Redesigning a minibinder for ArtM

The target was the arginine transport ATP-binding protein ArtM, from Mycobacteriales.

Target sequence: MTAALIGRGLTARFGGREVFTGVDVSVDAGSVLGIVGRSGSGKTTLLRILAGLAEPTAGSVEQHGVEPRPGTIGLLAQHPRMVVNPRWTLRKIVAEPATIARRNCDVEVSSARVGLDPALLDRFPAEVSDGQLQRACVGRLLVQAPRFVLCDEPIAMLDPVSARAVIGLLQELVDDGAGLVLVSHQRGLVDARCRDVVDLDVR

Starting minibinder: NELIREFREKMEELAGRNPDDESRAELWDLRDRVVEILEPMDEEERKPIINELLGSANGPKVRPGFVGYILYQIKYRVR

Here is the predicted structure of the unmutated complex.
């Protein structure tokens, strides 16, 4: 049985306002699901529900074929500076999932895999570019080793060279067996990388 | 308790904004202190607290992505 993250009949209403109703999503391990829609259509809300960080008004989220463990779902945010402690070094940021799990990790190996110069590991986020910090966030995902990765506009803040590098690294995660949910306004990226697409504008 | 309320209020205060580094660091420090309080609790004790925090963080004013990783780490650490 292939591992899958499945949302069935997902409905979200906040403050009496319907964001979406009856949305079905499914992503298998080793595949990429795209989520598209206009601003305010609920793309990020849907990701939060899939991650267990928001309760849907109706419907359910399940993980099939996956043994329960902390960190089965990984997140990659649009703005990496917003999702790291600015007082932590990149070394501490990348190692964080292992620290939480009380296990050892080789941060140099993880950083090398994502193309992050090891000299940057002792730098703080303010001392590196957005592209370098997003690579550190992908390195953090490698240390976490999730079964599913939920990406919210993962290249929106990046120059084209950094964007290509991050997309390549995400593809490596998919090739290694992770299921990837990709939210992006960039239709070219979605068309090129996603075999299945959920369009929240169609409901 | 009072620390949980302080964290919730800070999350809501920063919601819908692009907070500076100092404000973000304050929220991260509060998160760490919340984790320290929740970590020794039984699952049954901490679950309603985590659910309350999740409810506050998903209000219409909360900026997508900013708070999600902070709350993810609370769930991850205290599961």
């Amino acid at each position: 049985m292939t591992a899958a993250l499945i949302g069935r009949g997902l409905t979200a209403r906040f403050g009496g306002r319907e964001v979406f109703t009856g949305v079905d999503v499914s992503v298998d391990a080793g595949s990429v699901l795209g989520i598209v829609g206009r601003s305010g259509s609920g793309k990020t809300t849907l990701l939060r529900i899939l991650a267990g960080l928001a309760e849907p008004t109706a419907g359910s989220v399940e993980q099939h074929g996956v043994e329960p463990r902390p960190g089965t779902i990984g997140l990659l945010a649009q703005h990496p500076r917003m999702v790291v402690n600015p007082r932590w070094t990149l070394r501490k940021i990348v190692a964080e999932p292992a620290t939480i799990a009380r296990r050892n990790c080789d941060v140099e190996v993880s950083s090398a895999r994502v193309g992050l110069d090891p000299a940057l590991l002792d730098r703080f986020p303010a001392e590196v570019s957005d592209g370098q910090l997003q690579r550190a966030c992908v390195g953090r995902l490698l240390v976490q080793a999730p079964r599913f990765v939920l990406c919210d506009e993962p290249i929106a803040m990046l120059d084209p060279v950094s964007a290509r590098a991050v997309i390549g690294l995400l593809q490596e995660l998919v090739d290694d067996g992770a299921g990837l949910v990709l939210v992006s306004h960039q239709r070219g990226l979605v068309d090129a990388r996603c075999r299945d697409v959920v369009d929240l504008d169609v409901r | 308790n009072e620390l949980i309320r302080e964290f919730r209020e800070k999350m809501e205060e920063l919601a819908g904004r692009n907070p500076d580094d100092e404000s973000r660091a304050e929220l991260w420090d509060l998160r760490d202190r919340v984790v320290e309080i929740l970590e020794p609790m039984d699952e049954e004790e901490r679950k309603p607290i985590i659910n309350e925090l999740l409810g506050s963080a998903n209000g219409p004013k909360v900026r997508p992505g900013f708070v999600g990783y902070i709350l993810y780490q609370i769930k991850y650490r205290v599961r």

Every structure and outcome here comes from computation, and no affinity was measured.

The first mutant changed P to S at position 64 and Y to Q at position 69, both in the binder's fourth helix. P64 had rested on target T44, while Y69 lay against target V83 and R140 and hydrogen-bonded to the latter. The predicted interaction suffered, so the starting design remained the parent sequence. S64 only grazed target R48, Q69 kept just V83, and binder N58 lost two hydrogen bonds. Thinner contact may explain the loss, though neither edit was tested alone.

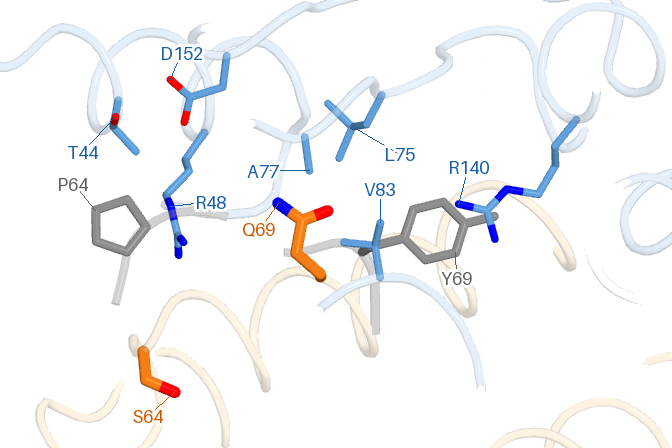
Edits at positions 64 and 69, with old side chains in gray, new ones in orange and target residues, including T44, V83 and R140, in blue. The close-ups each come from a single predicted structure, whose polar contacts are dashed; the text goes by what most predictions agree on, which may be fewer bonds.

Next came D to Y at position 21, in the second helix, and P to D at position 64. The old residues touched target P86 and T44, respectively. Once these edits were introduced, the modelled interaction stayed about the same, and the parent sequence was kept. Y21 still met P86, and the D64 backbone hydrogen-bonded to target R48. Binder N58 lost the same two bonds, so their loss alone probably did not explain the previous result.

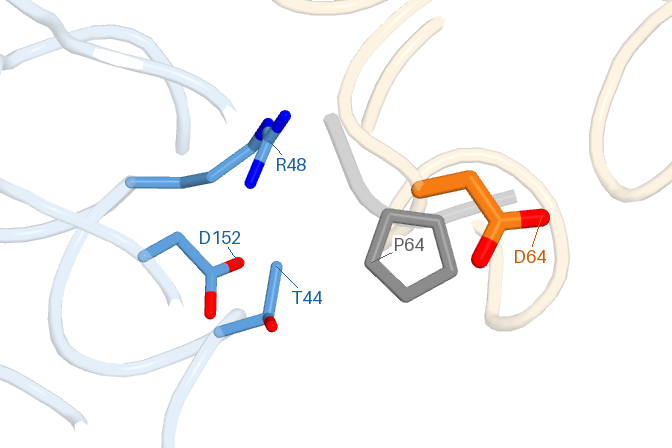
P to D at position 64, near target T44, R48 and D152.

Another mutant changed Y to W at position 69 and L to G at position 71. Y69 engaged target V83 and R140, while L71 brushed target L53. With these edits, binding was predicted to weaken. The binder could not be placed reliably, so contacts offer no explanation, although glycine generally destabilizes helices.

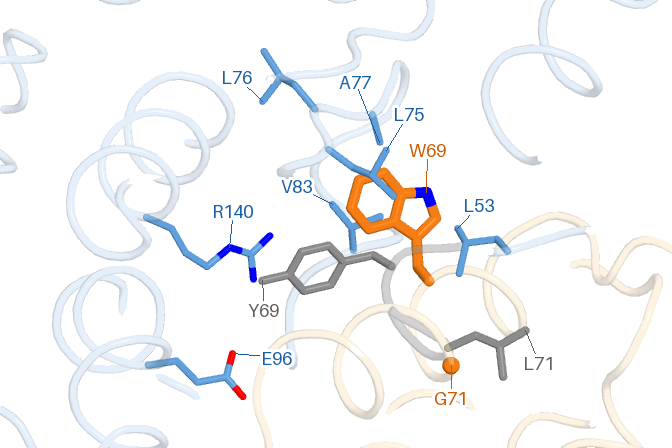
Edits at positions 69 and 71, with target L53, V83 and R140.

A to L at position 57, in the third helix, was paired with K to I at position 75, in the fourth. The A57 backbone had hydrogen-bonded to target R48, and K75 to the backbone of target G52. Carrying both edits, the binder was greatly improved in predicted binding and became the parent sequence. L57 barely reached R48, and I75 barely reached target L53. Nearby, however, the backbones of binder G59 and P60 gained hydrogen bonds to target R48 and T44, and binder Y72 moved toward target I100. The hydrophobic pair may have helped indirectly, by reseating the binder.

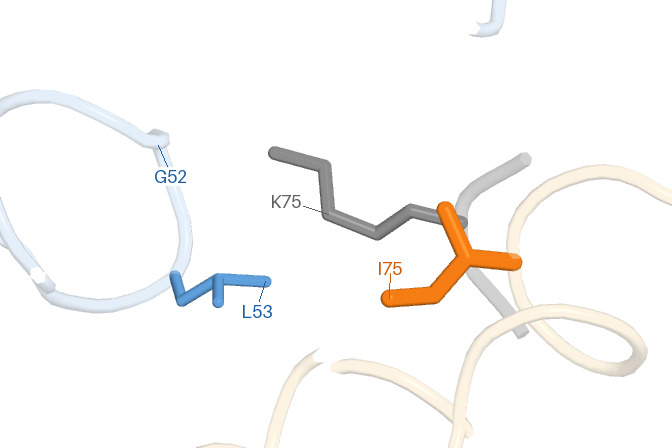
K to I at position 75, beside target G52 and L53.

The following mutant changed W to F at position 28, in the second helix, and L to K at position 54, in the third. W28 lay along target residues V83 to P86, hydrogen-bonding to the V84 backbone, and L54 touched target L53. The takeaway was that predicted binding deteriorated. K54 added a salt bridge to target E55 and a hydrogen bond to target G52, but F28 retained only V84 and N85. Phenylalanine lacks tryptophan's ring NH, and the lost hydrogen bond may have mattered.

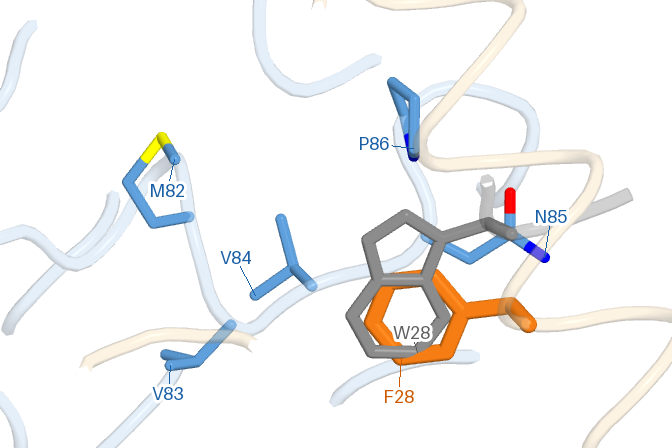
W to F at position 28, along target residues M82 to P86.

Y to Q at position 69 was then combined with Y to H at position 72. In the parent sequence, Y69 contacted target L75, V83 and R140, and Y72 contacted target E96, P97 and I100. This mutant's modelled engagement with the target faded sharply. Q69 held only V83, while H72 sat by target L53 and L75, much as the starting tyrosine had. Leaving the I100 surface was plausibly costly.

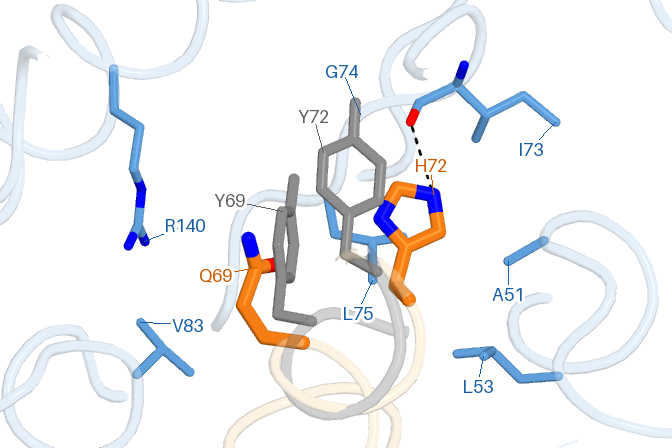
Edits at positions 69 and 72 near target L53, L75 and V83, with the old binder overlaid on the new pose.

The next edits were R to A at position 63, in a loop, and Y to W at position 76, in the fourth helix. R63 had touched target T44, hydrogen-bonded to Q78 and formed a salt bridge with D152, while Y76 rested on target P70. The computed interaction suffered. A63 lost those contacts, and W76 spread across target P70, G71, P97, I100 and Q144. Binder G59 and P60 lost their backbone bonds, so the larger ring may have come at the expense of fit elsewhere.

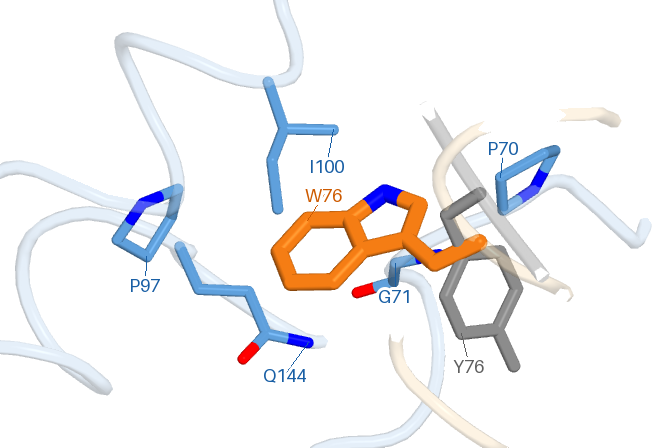
Y to W at position 76, among target P70, G71, P97, I100 and Q144.

W to F at position 28 returned alongside G to D at position 68, in the fourth helix. W28 was bonded to the target V84 backbone, and G68 skimmed target L53 and L75. Once both were introduced, the predicted interaction weakened. D68 formed a salt bridge with target R48, but the V84 bond and the G59 and P60 bonds of the binder vanished. The aspartate may have competed with the binder's loop for R48.

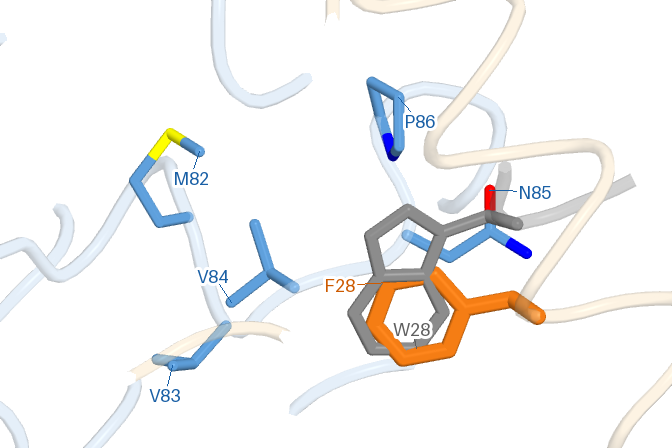
W to F at position 28, beside target V83, V84 and N85.

Another mutant joined W to F at position 28 with Y to H at position 72, replacing the rings that met target V83 to P86 and target E96, P97 and I100. With this pair, binding was expected to weaken. The binder shifted, F28 made no bond to V84, and H72 again settled by target L53 and L75. Both smaller rings may have contributed.

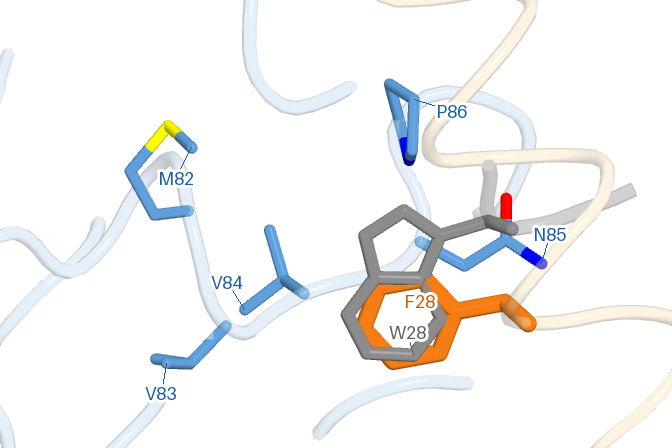
W to F at position 28, with target residues M82 to P86.

A to T at position 25, in the second helix, came with R to L at position 77, near the binder's C terminus. A25 touched target R87, and R77 scarcely reached target I100. Carrying these edits, the binder was severely impaired in predicted binding. T25 kept R87, and L77 gained packing against target P97, I100 and Q144, while binder R24 lost its hold on target R81. The contacts do not readily explain so large a drop.

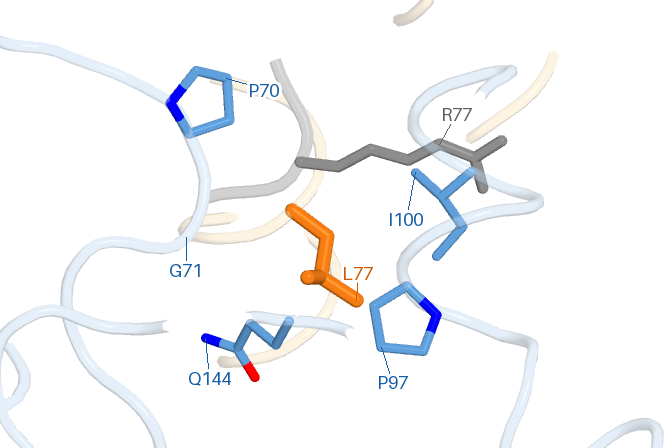
R to L at position 77 near target P97, I100 and Q144, with the old binder overlaid on the new pose.

Then came R to T at position 17, in a loop, and E to F at position 39, in the second helix. R17 brushed target M82, and E39 formed a salt bridge with target R102. Here the takeaway was that computed binding deteriorated. T17 made no lasting contact, and F39 hardly touched R102. The binder shifted, bringing its D32 near the similarly negative target E96. Losing one favorable charge pair and adding a repulsive one probably hurt.

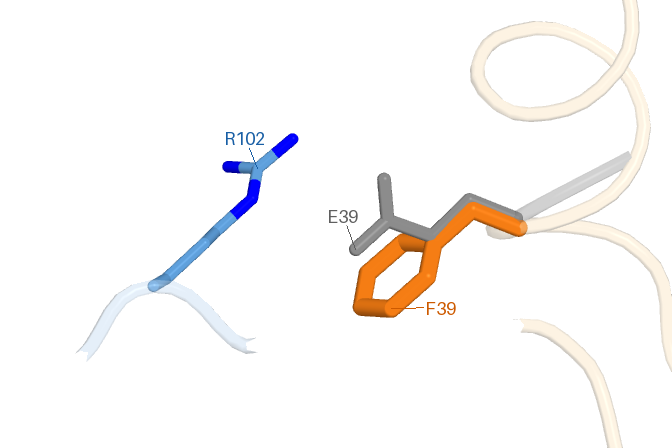
E to F at position 39 near target R102, with the old binder overlaid on the new pose.

R to A at position 63 was next paired with Y to Q at position 69. R63 had engaged target T44, Q78 and D152, and Y69 target L75, V83 and R140. This mutant's predicted engagement intensified, and it became the parent sequence, retaining L57 and I75. A63 had no stable target contact, while Q69 packed against V83 and R140. Binder R31 gained a salt bridge to target E96, though several poorer mutants had that too. Smaller side chains may have let the loop and helix settle together. Both edits had appeared in losing pairs, so context evidently mattered.

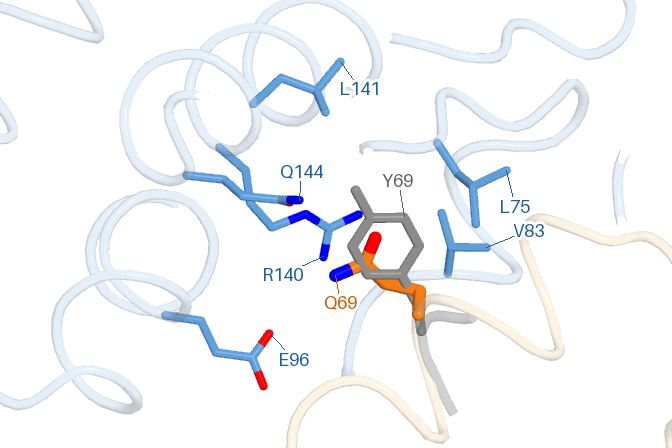
Y to Q at position 69, with target L75, V83 and R140.

The next mutant changed Y to W at position 76 and R to Q at position 77. Y76 now lay against target P70, I100 and A101, while R77 had no consistent partner. The modelled interaction suffered badly. W76 touched only target P70 and G71, Q77 met I100, and binder P60 lost its bond to target T44. Tryptophan may have fitted this site less well than tyrosine.

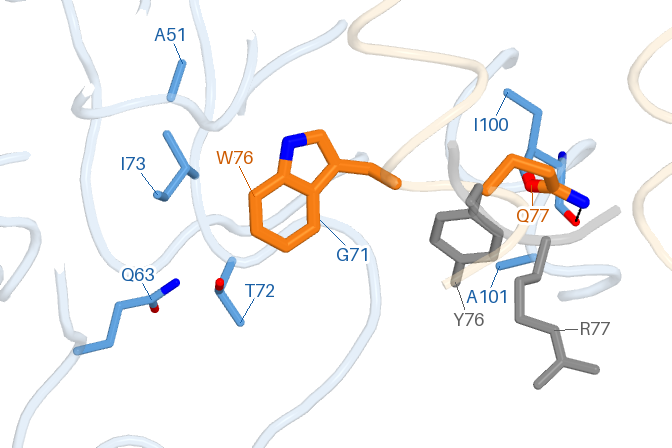
Edits at positions 76 and 77, near target G71, I100 and A101.

L to K at position 54 was tried with Y to W at position 76. The old residues had covered target L53 and target P70, I100 and A101, respectively. Once these edits were introduced, the predicted interaction weakened greatly. K54 again paired with target E55, and W76 made broad contacts plus a hydrogen bond to the P70 backbone. Yet binder G59, P60 and V62 all lost backbone bonds to target T44 or R48, which may have outweighed the local gains.

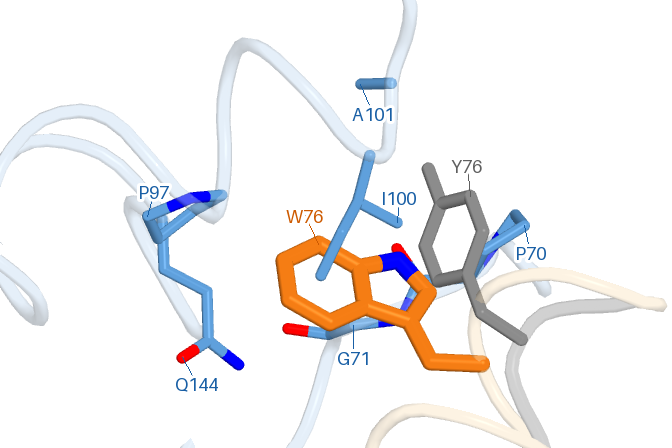
Y to W at position 76, with target P70, P97, I100 and A101.

W to F at position 28 was then joined by G to A at position 65. W28 held target V83 to N85, and G65 lay just within reach of target L75, A77 and V83. With both edits, binding was expected to weaken substantially. F28 kept its packing without the V84 hydrogen bond, A65 grazed target R48 and D152, and the binder shifted, losing the same three loop bonds. Even a methyl group may have crowded position 65, although the edit at 28 could share the blame.

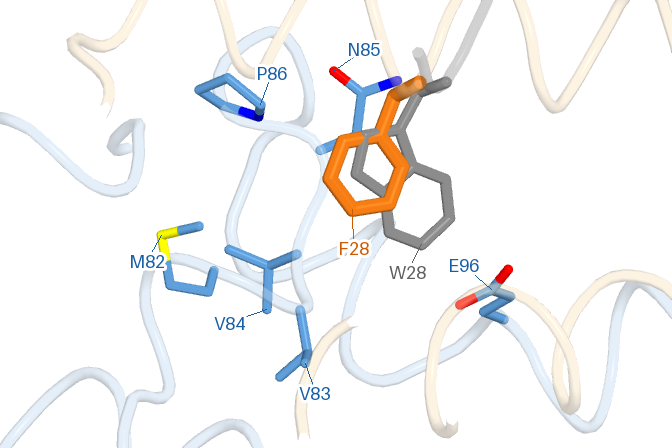
W to F at position 28, against target V83, V84, N85 and P86.

Another mutant combined P to S at position 64 with R to Q at position 77. P64 now nestled among target T44, L47, R48 and D152, while R77 had no regular contact. Carrying this pair, the binder was heavily impaired in computed binding. The pose moved, S64 barely met R48, and Q77 touched target I100. Proline's packing probably mattered more here than in the starting design, where it touched only T44 and a pair including aspartate at 64 was tolerated.

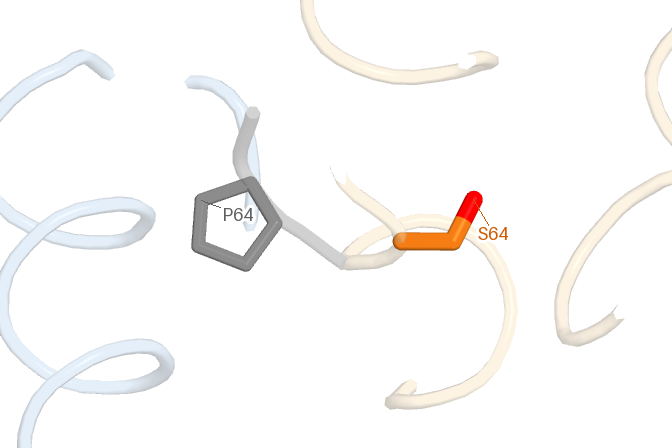
P to S at position 64, with the old binder overlaid on the new pose and no target residue close enough to draw.

Y to H at position 72 was paired with Y to W at position 76. The tyrosines shared target I100, with Y72 also touching target G71 and Q144, and Y76 touching P70 and A101. The takeaway was a steep deterioration in predicted binding. H72 moved toward target L53 and L75, hydrogen-bonding to the P70 and I73 backbones, while W76 reached Q144. Binder P60 lost its bond to target T44, suggesting that the new rings seated the helix less favorably.

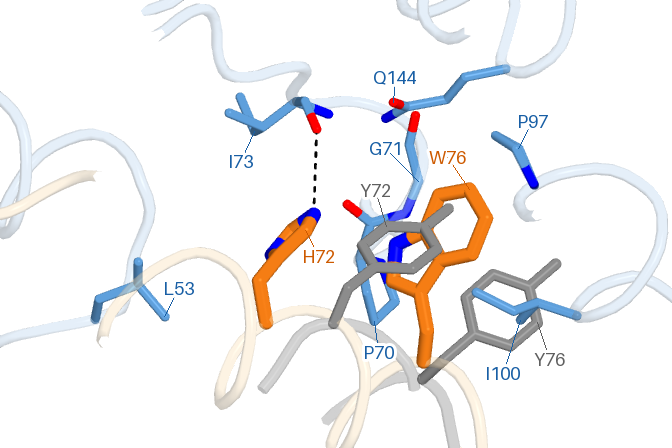
Edits at positions 72 and 76, among target L53, P70, I73 and I100.

G to D at position 68 was also combined with Y to H at position 72. G68 had skimmed target L53 and L75, and Y72 had met target G71, I100 and Q144. This mutant's modelled engagement faded markedly. D68 again bridged to target R48, H72 left I100, and binder G59, P60 and V62 lost their backbone bonds. This fitted the idea of competition for R48, without isolating it.

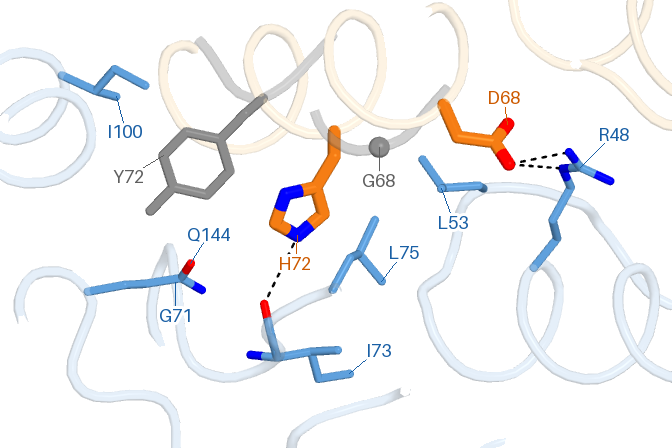
Edits at positions 68 and 72, with target R48, L53, L75 and I100.

The best design overall carried A to L at position 57, R to A at position 63, Y to Q at position 69 and K to I at position 75. Its predicted binding was far better than the starting design's, with a confidently modelled interface.

Final sequence: NELIREFREKMEELAGRNPDDESRAELWDLRDRVVEILEPMDEEERKPIINELLGSLNGPKVAPGFVGQILYQIIYRVR

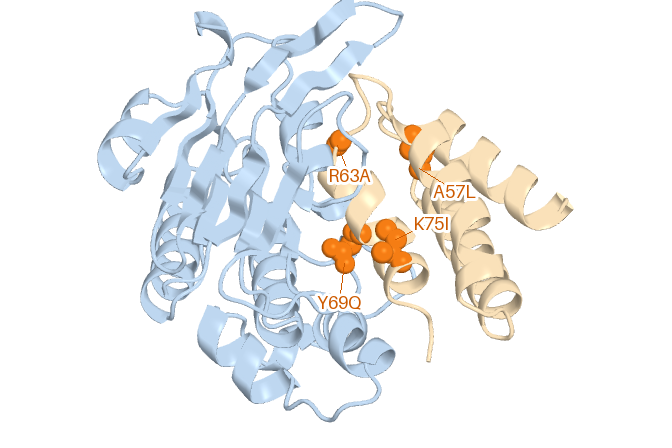
The final complex, with the target in pale blue, the binder in pale orange and side chains that differ from the start as orange spheres.

Against ArtM, the predictions favor a binder whose loop backbone, at G59, P60 and V62, hydrogen-bonds to target T44 and R48, with P64 packed alongside. They favor tryptophan at binder position 28 for its bond to the target V84 backbone, tyrosines at 72 and 76 around target I100, and glutamate at 39 opposite target R102. Hydrophobic residues at 57 and 75 helped as a pair, as did alanine at 63 with glutamine at 69.

The predictions also favor keeping leucine at 54, glycines at 65 and 68, and arginine at 77, while avoiding phenylalanine at 28, serine at 64, histidine at 72 and tryptophan at 76. All of this rests on paired edits, so individual effects remain uncertain. Extra salt bridges and bigger rings repeatedly failed to improve predicted binding when the loop lost hydrogen bonds to target T44 or R48.